Designing an antibody Fv against a PqqD family protein

The target is a PqqD family protein from Bacteroidales: MRIRKGFVLRKICGEWVIEGEGLEQIDFNKLVILNTSAAYLWEQVEEKEFSVEQLADLLIKRYGIARELAVRDAASLCEQWVKVGLVE

The starting Fv, numbered sequentially along each chain, is: VH: QVQLQQSGPGLVKPSGTLSLTCAVSGASINSNVLLSWVRQSPGRGLEWIGGILLLGGALYSPSLKSRVTMSVDQPKNQFSLHLTSVTAADTAVYYCARQQRRSIYWGQGTLVTVSS VL: DIQLTQSPSSLSVSVGDRVTITCRASQADKRSYAWYQQKPGKAPKLLLYATSNRASGVPSRFSGSGSGTDFTLTISSLQPEDFATYYCQHGYPMSFFGGGTKVEIK

Here is the predicted structure of the unmutated complex.
């Protein structure tokens, strides 16, 4: 899967936020507040094709968590990104 | 026709909690709509309080963040604002808003007065 | 956080005049701007979004421009129904408003 063009990560009002740019900001109205680990993953896979396994590997490398937890969290995050329409 | 109907008390005592609800008719609350609260003190400008997306979470103005909570009741097609520890500075007309794409719909406005 | 300075705070003008209202941000951040019209006792009405795009039903005499830290709303020929207060908003649809500009017909 890949992040759709027209979405950027910003820090707004003390939170990490994905928002659209220009007409993407208006026509898609996609705003998602991310925790620190989700923001890290977004930055790592921006402009790239990725899988749940690759996100889980990034979480393990960065935070040292068990693989089972990393896969579950990565899958949950991907599910959210699909539901909101951030990925293609 | 999309309409937003506001409800809630117009008078709140200092240190109390301001609570307002916005009921949406003519359209559903779904993951593609932004739900917001804005206020305007008498004779003063607009102040953005916060916005919420069903799957995206809530974002609050930094000046109000410690005292504000917004929530969505999707089955009732409603969303709400709670502001705690109010003072006279919170006296304002409160507006709810629903935005989808290039359209924005507003509630009728509710004057909330904070007075002892 | 971005602070917005909207100027002028008020102005008196005649029907047919060209009106220019400015919104200045404390720093540039590439987020877009919106403009609203508000009449007494009414909710705000969206005029412009993404700096220069007119909302549905907004007359062509309303135009917007700007980049970086300086953004402008222009009314090319003021009409009697344009008496109102105008607000800019940084980071539409979520973020801060300018202080407003009250446009009074002379």
């Amino acid at each position: 899967m890949r992040i759709r063009k027209g979405f950027v990560l910003r820090k707004i009002c003390g939170e990490w936020v994905i928002e659209g740019e220009g007409l993407e900001q208006i026509d898609f109205n996609k705003l998602v507040i991310l925790n620190t680990s989700a923001a890290y993953l977004w930055e790592q896979v921006e402009e790239k094709e990725f899988s749940v396994e690759q996100l889980a590997d990034l979480l393990i490398k960065r935070y040292g968590i068990a693989r089972e937890l990393a896969v579950r969290d990565a899958a949950s995050l991907c599910e959210q990104w699909v539901k909101v329409g951030l990925v293609e | 026709q999309v309409q937003l109907q506001q409800s809630g008390p117009g008078l709140v005592k200092p240190s109390g909690t301001l609570s307002l609800t916005c009921a949406v008719s003519g359209a559903s609350i779904n993951s593609n709509v932004l739900l917001s609260w804005v206020r305007q003190s008498p004779g003063r400008g607009l102040e953005w309080i916060g916005g919420i997306l069903l799957l995206g979470g809530a974002l609050y103005s930094p000046s109000l963040k410690s005292r504000v909570t917004m929530s969505v009741d999707q089955p009732k097609n409603q969303f709400s604002l709670h502001l705690t520890s109010v003072t006279a500075a919170d006296t304002a007309v409160y507006y709810c808003a629903r935005q989808q794409r290039r359209s924005i719909y507003w509630g009728q406005g509710t004057l909330v007065t904070v007075s002892s | 956080d971005i602070q917005l300075t909207q100027s002028p705070s008020s102005l008196s003008v005649s029907v047919g005049d060209r009106v220019t209202i400015t919104c200045r941000a404390s720093q540039a951040d590439k987020r877009s701007y919106a403009w609203y019209q508000q009449k007494p006792g009414k909710a705000p009405k969206l005029l412009l979004y993404a700096t220069s795009n007119r909302a549905s039903g907004v007359p062509s005499r309303f135009s917007g421009s700007g980049s970086g830290t300086d953004f402008t709303l222009t009314i090319s020929s003021l009409q009697p129904e344009d008496f109102a207060t105008y607000y800019c908003q940084h980071g539409y649809p979520m973020s801060f408003f300018g202080g407003g500009t009250k446009v009074e017909i002379k």

All structures and binding changes here are computed predictions, not measurements.

If VH V33F and VL S32A were the only differences from the starting design, would binding remain the same? Yes, it is predicted to stay about level. In CDR-H1, VH 33 trades a faint contact with target N29 for one with target F28. In CDR-L1, VL A32 still hydrogen-bonds to target Q25, using its backbone, which may make the serine hydroxyl dispensable. The starting sequence remains the working design.

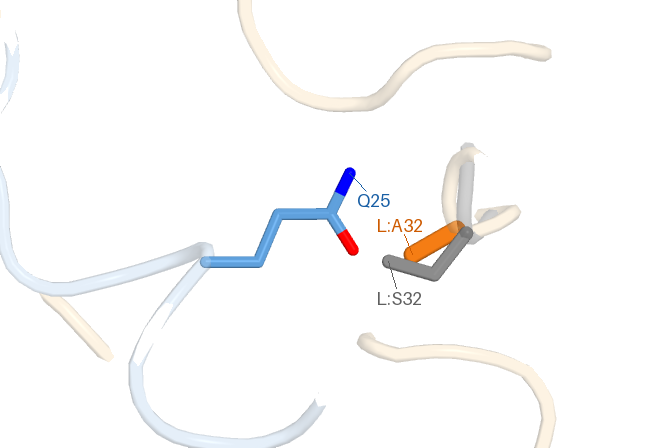
VL S32A beside target Q25, with the old side chain gray, the new one orange and the target blue. Dashes in these pictures mark polar contacts in a single prediction; the description keeps to bonds found in a majority of the models.

What outcome should we expect from VH R101M with VL R31W? Binding is likely impaired, and the variant has no reliable placement on the target. VH R101 only grazes the target beforehand, whereas VL R31 lies against target R10 and I12 and forms a salt bridge with target E19. Tryptophan cannot supply that charge pairing, a plausible cost.

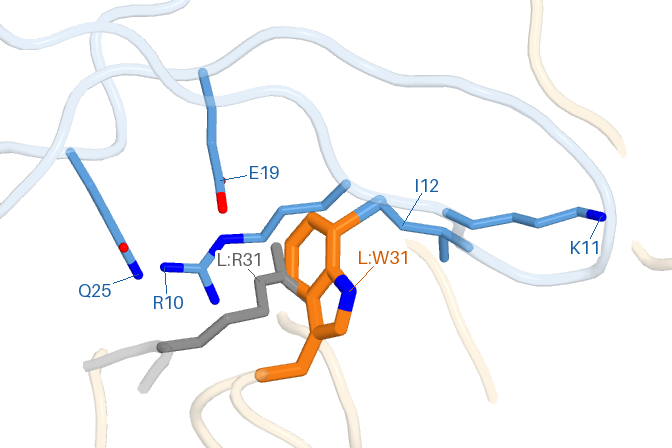
VL R31W with target R10, I12 and E19.

If we swap in VH G56I and VL K30D, does the binder hold on any differently? Yes, its predicted hold weakens, and its position becomes uncertain. VH G56 in CDR-H2 makes a backbone-to-backbone hydrogen bond with target I33, a close approach that isoleucine could obstruct. The VL replacement also reverses a charge at the edge of target R10.

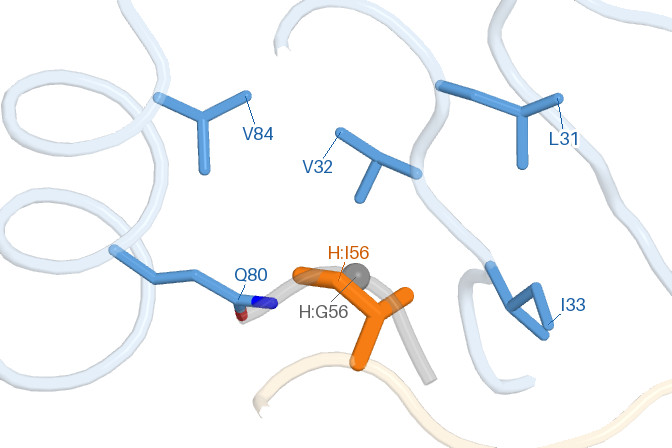
VH G56I with target L31, V32 and I33.

What do VH Y60G and VL M94T do to affinity? They are predicted to reduce it, leaving no dependable bound structure. VL M94 in CDR-L3 rests on target L31, which the shorter, more polar threonine may cover poorly. VH Y60 only brushes target C13, though glycine there could loosen CDR-H2.

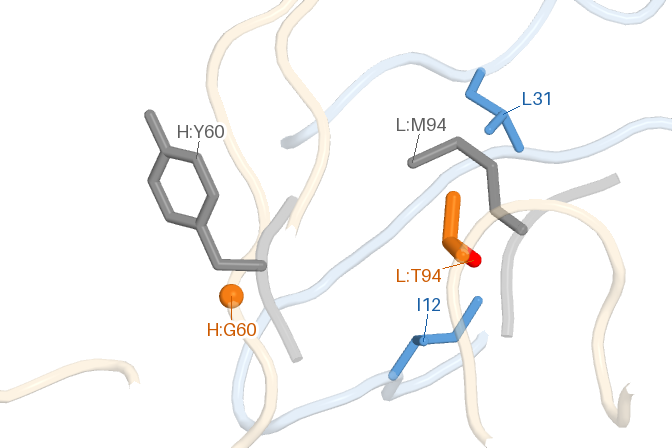
VL M94T and VH Y60G with target I12 and L31.

Is VH L59T with VL F96P likely to hurt the interaction? Yes, it likely hurts badly, and the new contacts cannot be trusted. VH L59 lies across target I12, C13 and E15, and threonine offers less nonpolar surface. VL F96 hardly reaches the target, but proline could distort CDR-L3.

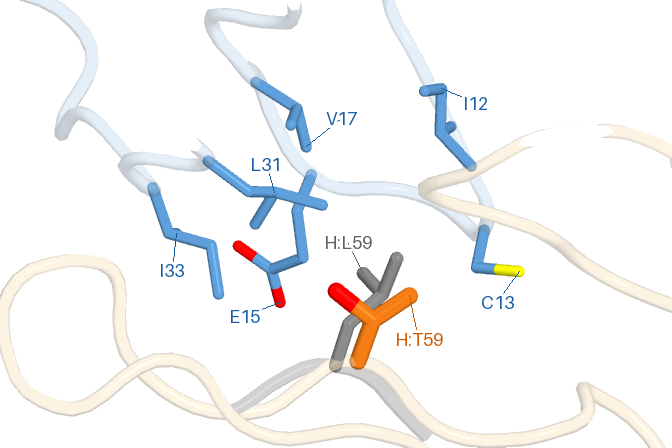
VH L59T, laid onto the earlier design's pose, with target I12, C13 and E15.

Does VL R31K/N53P tend to improve or spoil binding? It is predicted to spoil it severely, with no clear binding arrangement. Lysine keeps the charge of VL R31 but lacks the broad guanidinium group that pairs with target E19. VL N53 only skims target L23, so any harm from proline may come through the shape of CDR-L2.

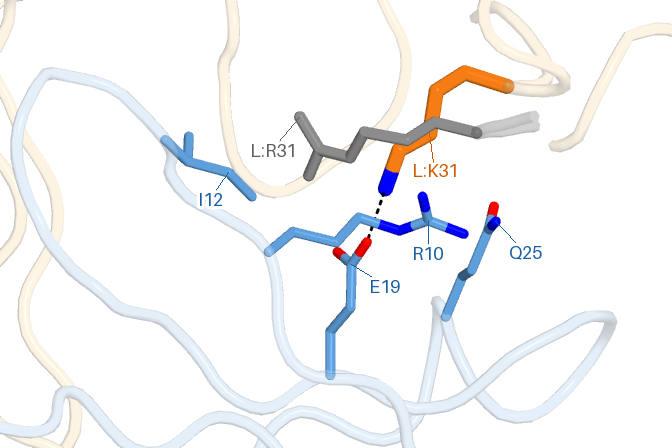
VL R31K with target R10, I12 and E19.

If VH G51I/Y60H were the only difference from the still unchanged working design, would binding remain the same? No, it is predicted to increase, and both replacements are carried forward. VH G51 has no stable contact, while isoleucine reaches target L31, a natural hydrophobic partner. VH 60 remains marginal. Elsewhere, VH L53 and L59 gain contacts with target I33 and V17, respectively, and VH R101 bonds to the backbone of target D27. These gains apparently outweigh losses that include the hydrogen bonds from VH L55 to target Q80 and VH G56 to target I33.

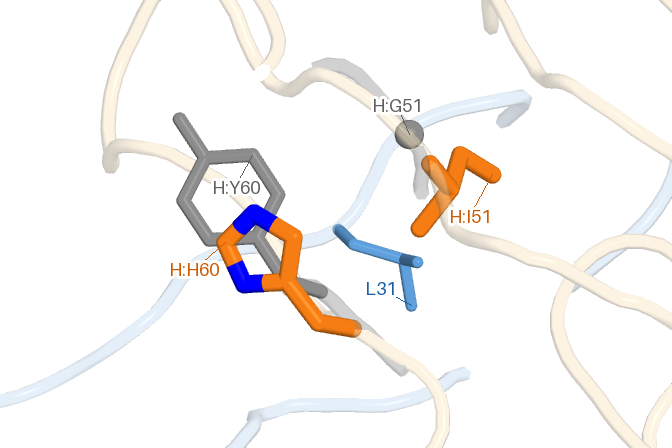
VH G51I/Y60H with target L31.

How should VL D29Q/S32K compare with this new working design? Binding is likely impaired. VL 29 loses its faint contact with target R10, while the long VL K32 reaches target G22. VL R31 also comes away from target R10, and VL Y49 from target L23, suggesting that the new contact does not repay the disturbance nearby.

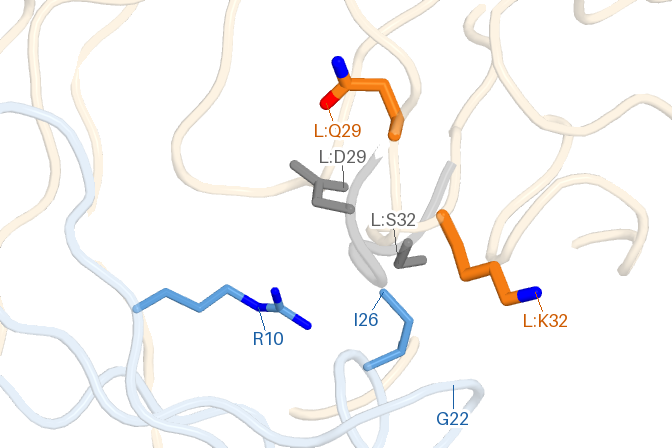
VL D29Q/S32K with target R10, G22 and I26.

If we swap in VL A50G/N53F, does the hold on the target change? Yes, it is expected to weaken. VL F53 makes fuller contact with target L23 than asparagine does, but VL G50 gives up alanine's contacts with target G22 and L23 and merely grazes target I26. The lost methyl group may matter more than the added ring.

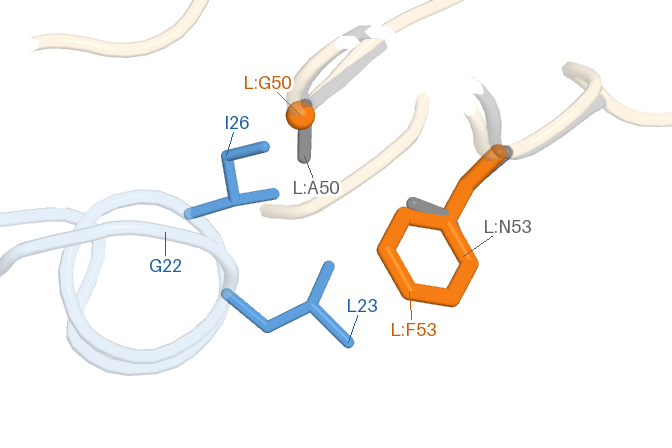
VL A50G/N53F with target G22, L23 and I26.

What do VH L53G and VL K30R do to affinity? They raise predicted affinity greatly, and both join the working design. VH 53 gives up its packing against target L31 and I33, and VH I51 also eases off target L31. Meanwhile, VH L59 gains target I12 and L31, and VH Q99 gains a hydrogen bond to target N29. VL 30 stays at the fringe of target R10 and E21. Removing the leucine may let CDR-H2 settle better, but the contacts do not clearly explain so large a gain.

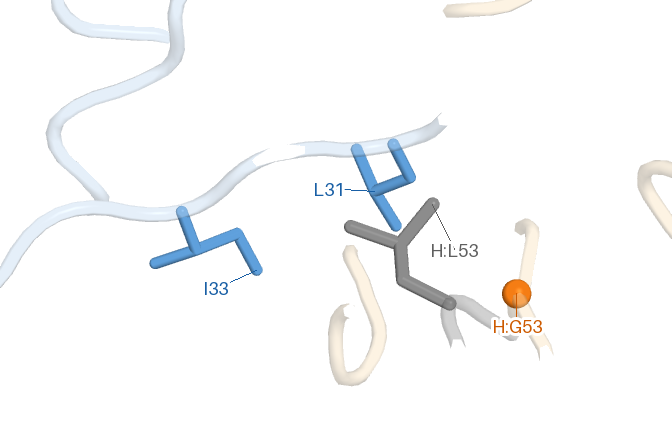
VH L53G with target L31 and I33.

Is VH G56S with VL A50V likely to hurt the interaction? No, it is predicted to help, and both replacements are kept. Where glycine makes only glancing contact, VH S56 hydrogen-bonds to the backbone of target L31 and I33 and nestles against target V32 and I33. A small hydroxyl seems well suited to this exposed backbone. VL V50 retains target G22 and L23 and adds I26, covering more of a hydrophobic helical patch.

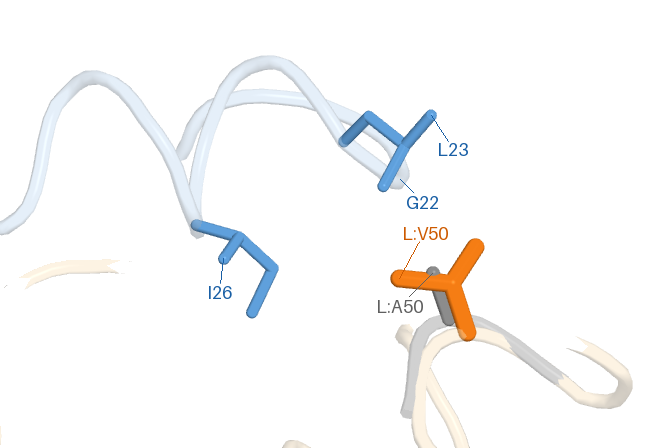
VL A50V with target G22, L23 and I26.

Does VL R31K/G91R tend to improve or spoil binding? In the prediction, it spoils it. VL K31 keeps none of arginine's contacts, including the salt bridge to target E19. In CDR-L3, VL 91 goes from brushing target E19 to leaning on target I26. Despite some new contacts elsewhere, VH S56 loses its bond to target I33 and VH L55 leaves target K30 and V84, so the disturbance appears to span both chains.

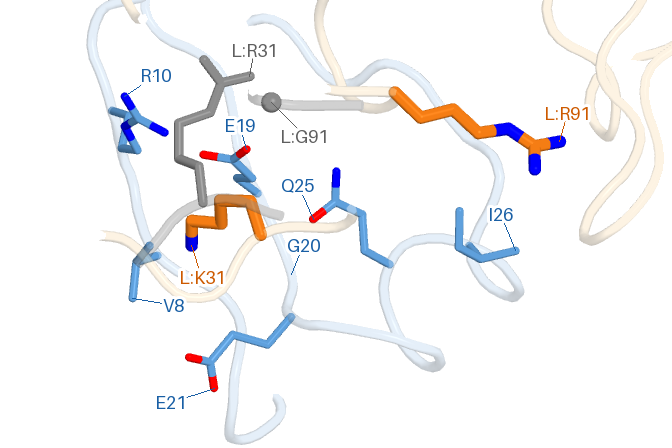
VL R31K/G91R with target R10, E19 and I26.

If VH I51L and VL G91K were the only differences from the working design, would binding remain the same? No, it is predicted to decrease. VH L51 sits more fully against target L31, while VL 91 exchanges one faint contact for another, at target I26. VL D29 and R31 lose contacts with target R10, and VH L59 loses target I12. A long side chain at VL 91 may shift its neighbours.

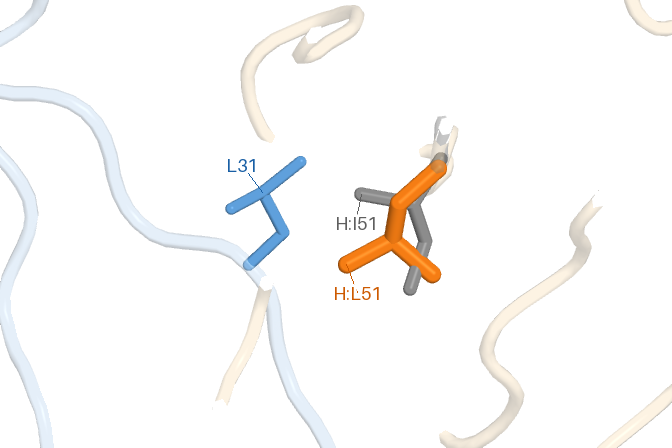
VH I51L with target L31.

What outcome should we expect from VH A58L with VL R31F? Binding is likely much impaired. VH 58 stays peripheral to target L31 and I33. VL F31 lies against target V8, R10 and E19, but a neutral ring cannot form arginine's salt bridge. VH S56 also loses target I33, and a new salt bridge between VL D29 and target R10 seems insufficient compensation.

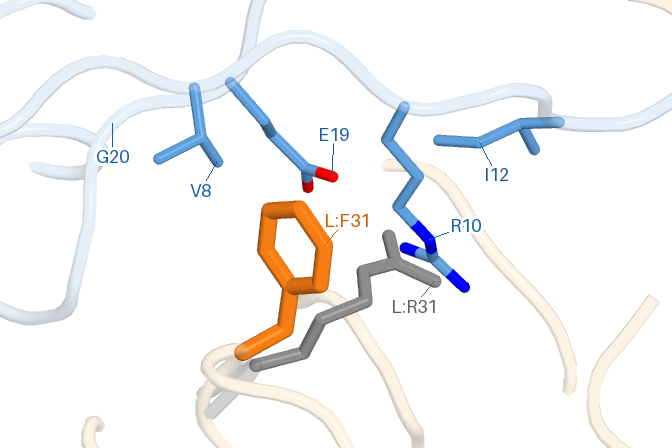
VL R31F with target V8, R10 and E19.

If we swap in VH L59M/R101P, does the binder hold on any differently? Not really: predicted binding is about the same, so the working design stands. VH M59 keeps target I12 and L31 and adds C13, while releasing E15, V17 and I33. VH P101 still meets target N29 but loses the hydrogen bonds to target D27 and N29. Those bonds may contribute little, or the two replacements may offset each other.

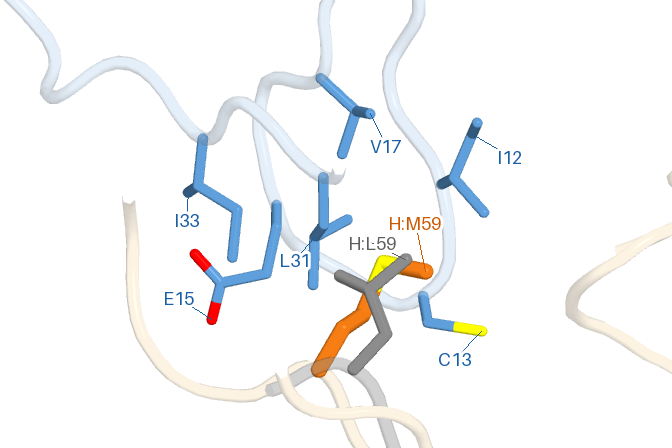
VH L59M with target I12, C13, V17 and L31.

What do VH V33H and VL G91H do to affinity? They reduce predicted affinity sharply. VH 33 still only skims target N29. VL H91 gains contact with target I26, but VH L55 loses target V84, and VH S56 loses target V32 and its bond to target I33. Bulk at VL 91 may again be pushing the Fv out of register.

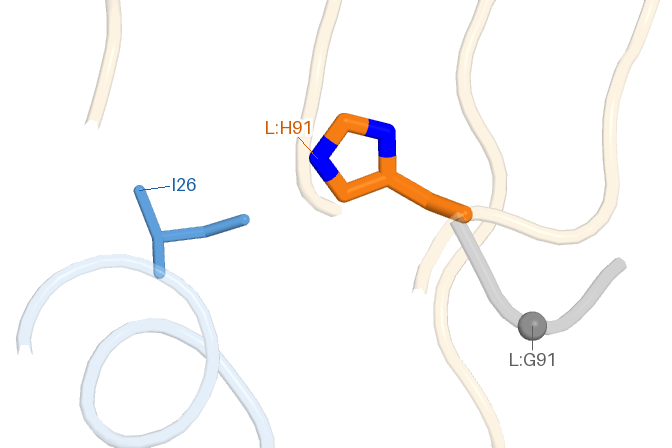
VL G91H with target I26.

Is VH L34I/S56R likely to hurt the interaction? Yes, the predicted damage is large. VH R56 loses serine's hydrogen bonds and scarcely meets target L31 and I33, probably because it is too large to tuck against that backbone. In CDR-H1, VH I34 keeps target N29 and K30 but loses L31, so both replacements may contribute.

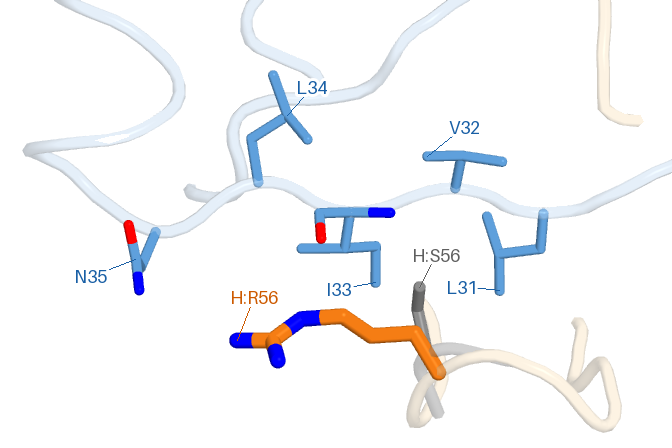
VH S56R with target L31, V32 and I33.

Does VH S31A/L59I tend to improve or spoil binding? It is expected to spoil it. VH 31 remains marginal near target N29 and K30. VH I59 keeps target V17, L31 and I33 but exchanges I12 and E15 for C13, while VH L55 loses target K30 and V84. Branching next to the backbone, as in both isoleucine and threonine, may fit VH 59 poorly.

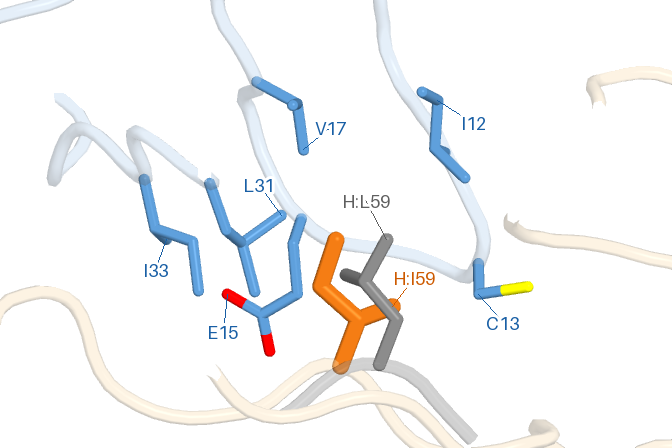
VH L59I with target I12, C13, E15 and V17.

The best design overall carries VH G51I/L53G/G56S/Y60H and VL K30R/A50V, and is predicted to bind far better than the start: VH: QVQLQQSGPGLVKPSGTLSLTCAVSGASINSNVLLSWVRQSPGRGLEWIGIIGLLSGALHSPSLKSRVTMSVDQPKNQFSLHLTSVTAADTAVYYCARQQRRSIYWGQGTLVTVSS VL: DIQLTQSPSSLSVSVGDRVTITCRASQADRRSYAWYQQKPGKAPKLLLYVTSNRASGVPSRFSGSGSGTDFTLTISSLQPEDFATYYCQHGYPMSFFGGGTKVEIK

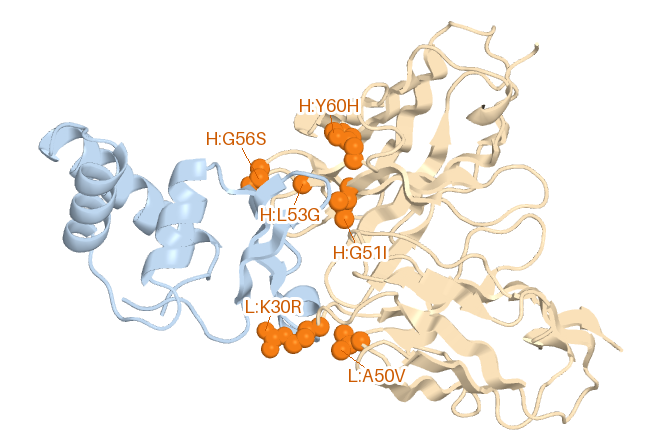
The whole final complex, with the target pale blue, the binder pale orange and the side chains that differ from the start as orange spheres.

Because replacements come in pairs, preferences at single positions are inferences. On the VH side, the predictions favor leucine at 59, or perhaps methionine, over the hydrophobic surface around target I12, V17, L31 and I33. They favor a small hydrogen-bonding serine at VH 56 against the target backbone, with glycine at VH 53. Around these, VH L34 covers target N29 to L31, and VH K65 and R102 pair with target E15 and D27, respectively.

On the VL side, the predictions favor arginine at 31 for target E19 and a compact hydrophobic valine at 50, beside VL Y49, for target L23 and I26. VL R30 adds a salt bridge to target E21 in the final complex. They argue against replacing VL R31, even with lysine, against large side chains at VH 56 or VL 91, against branching next to the backbone at VH 59, and against proline at VL 53 or 96.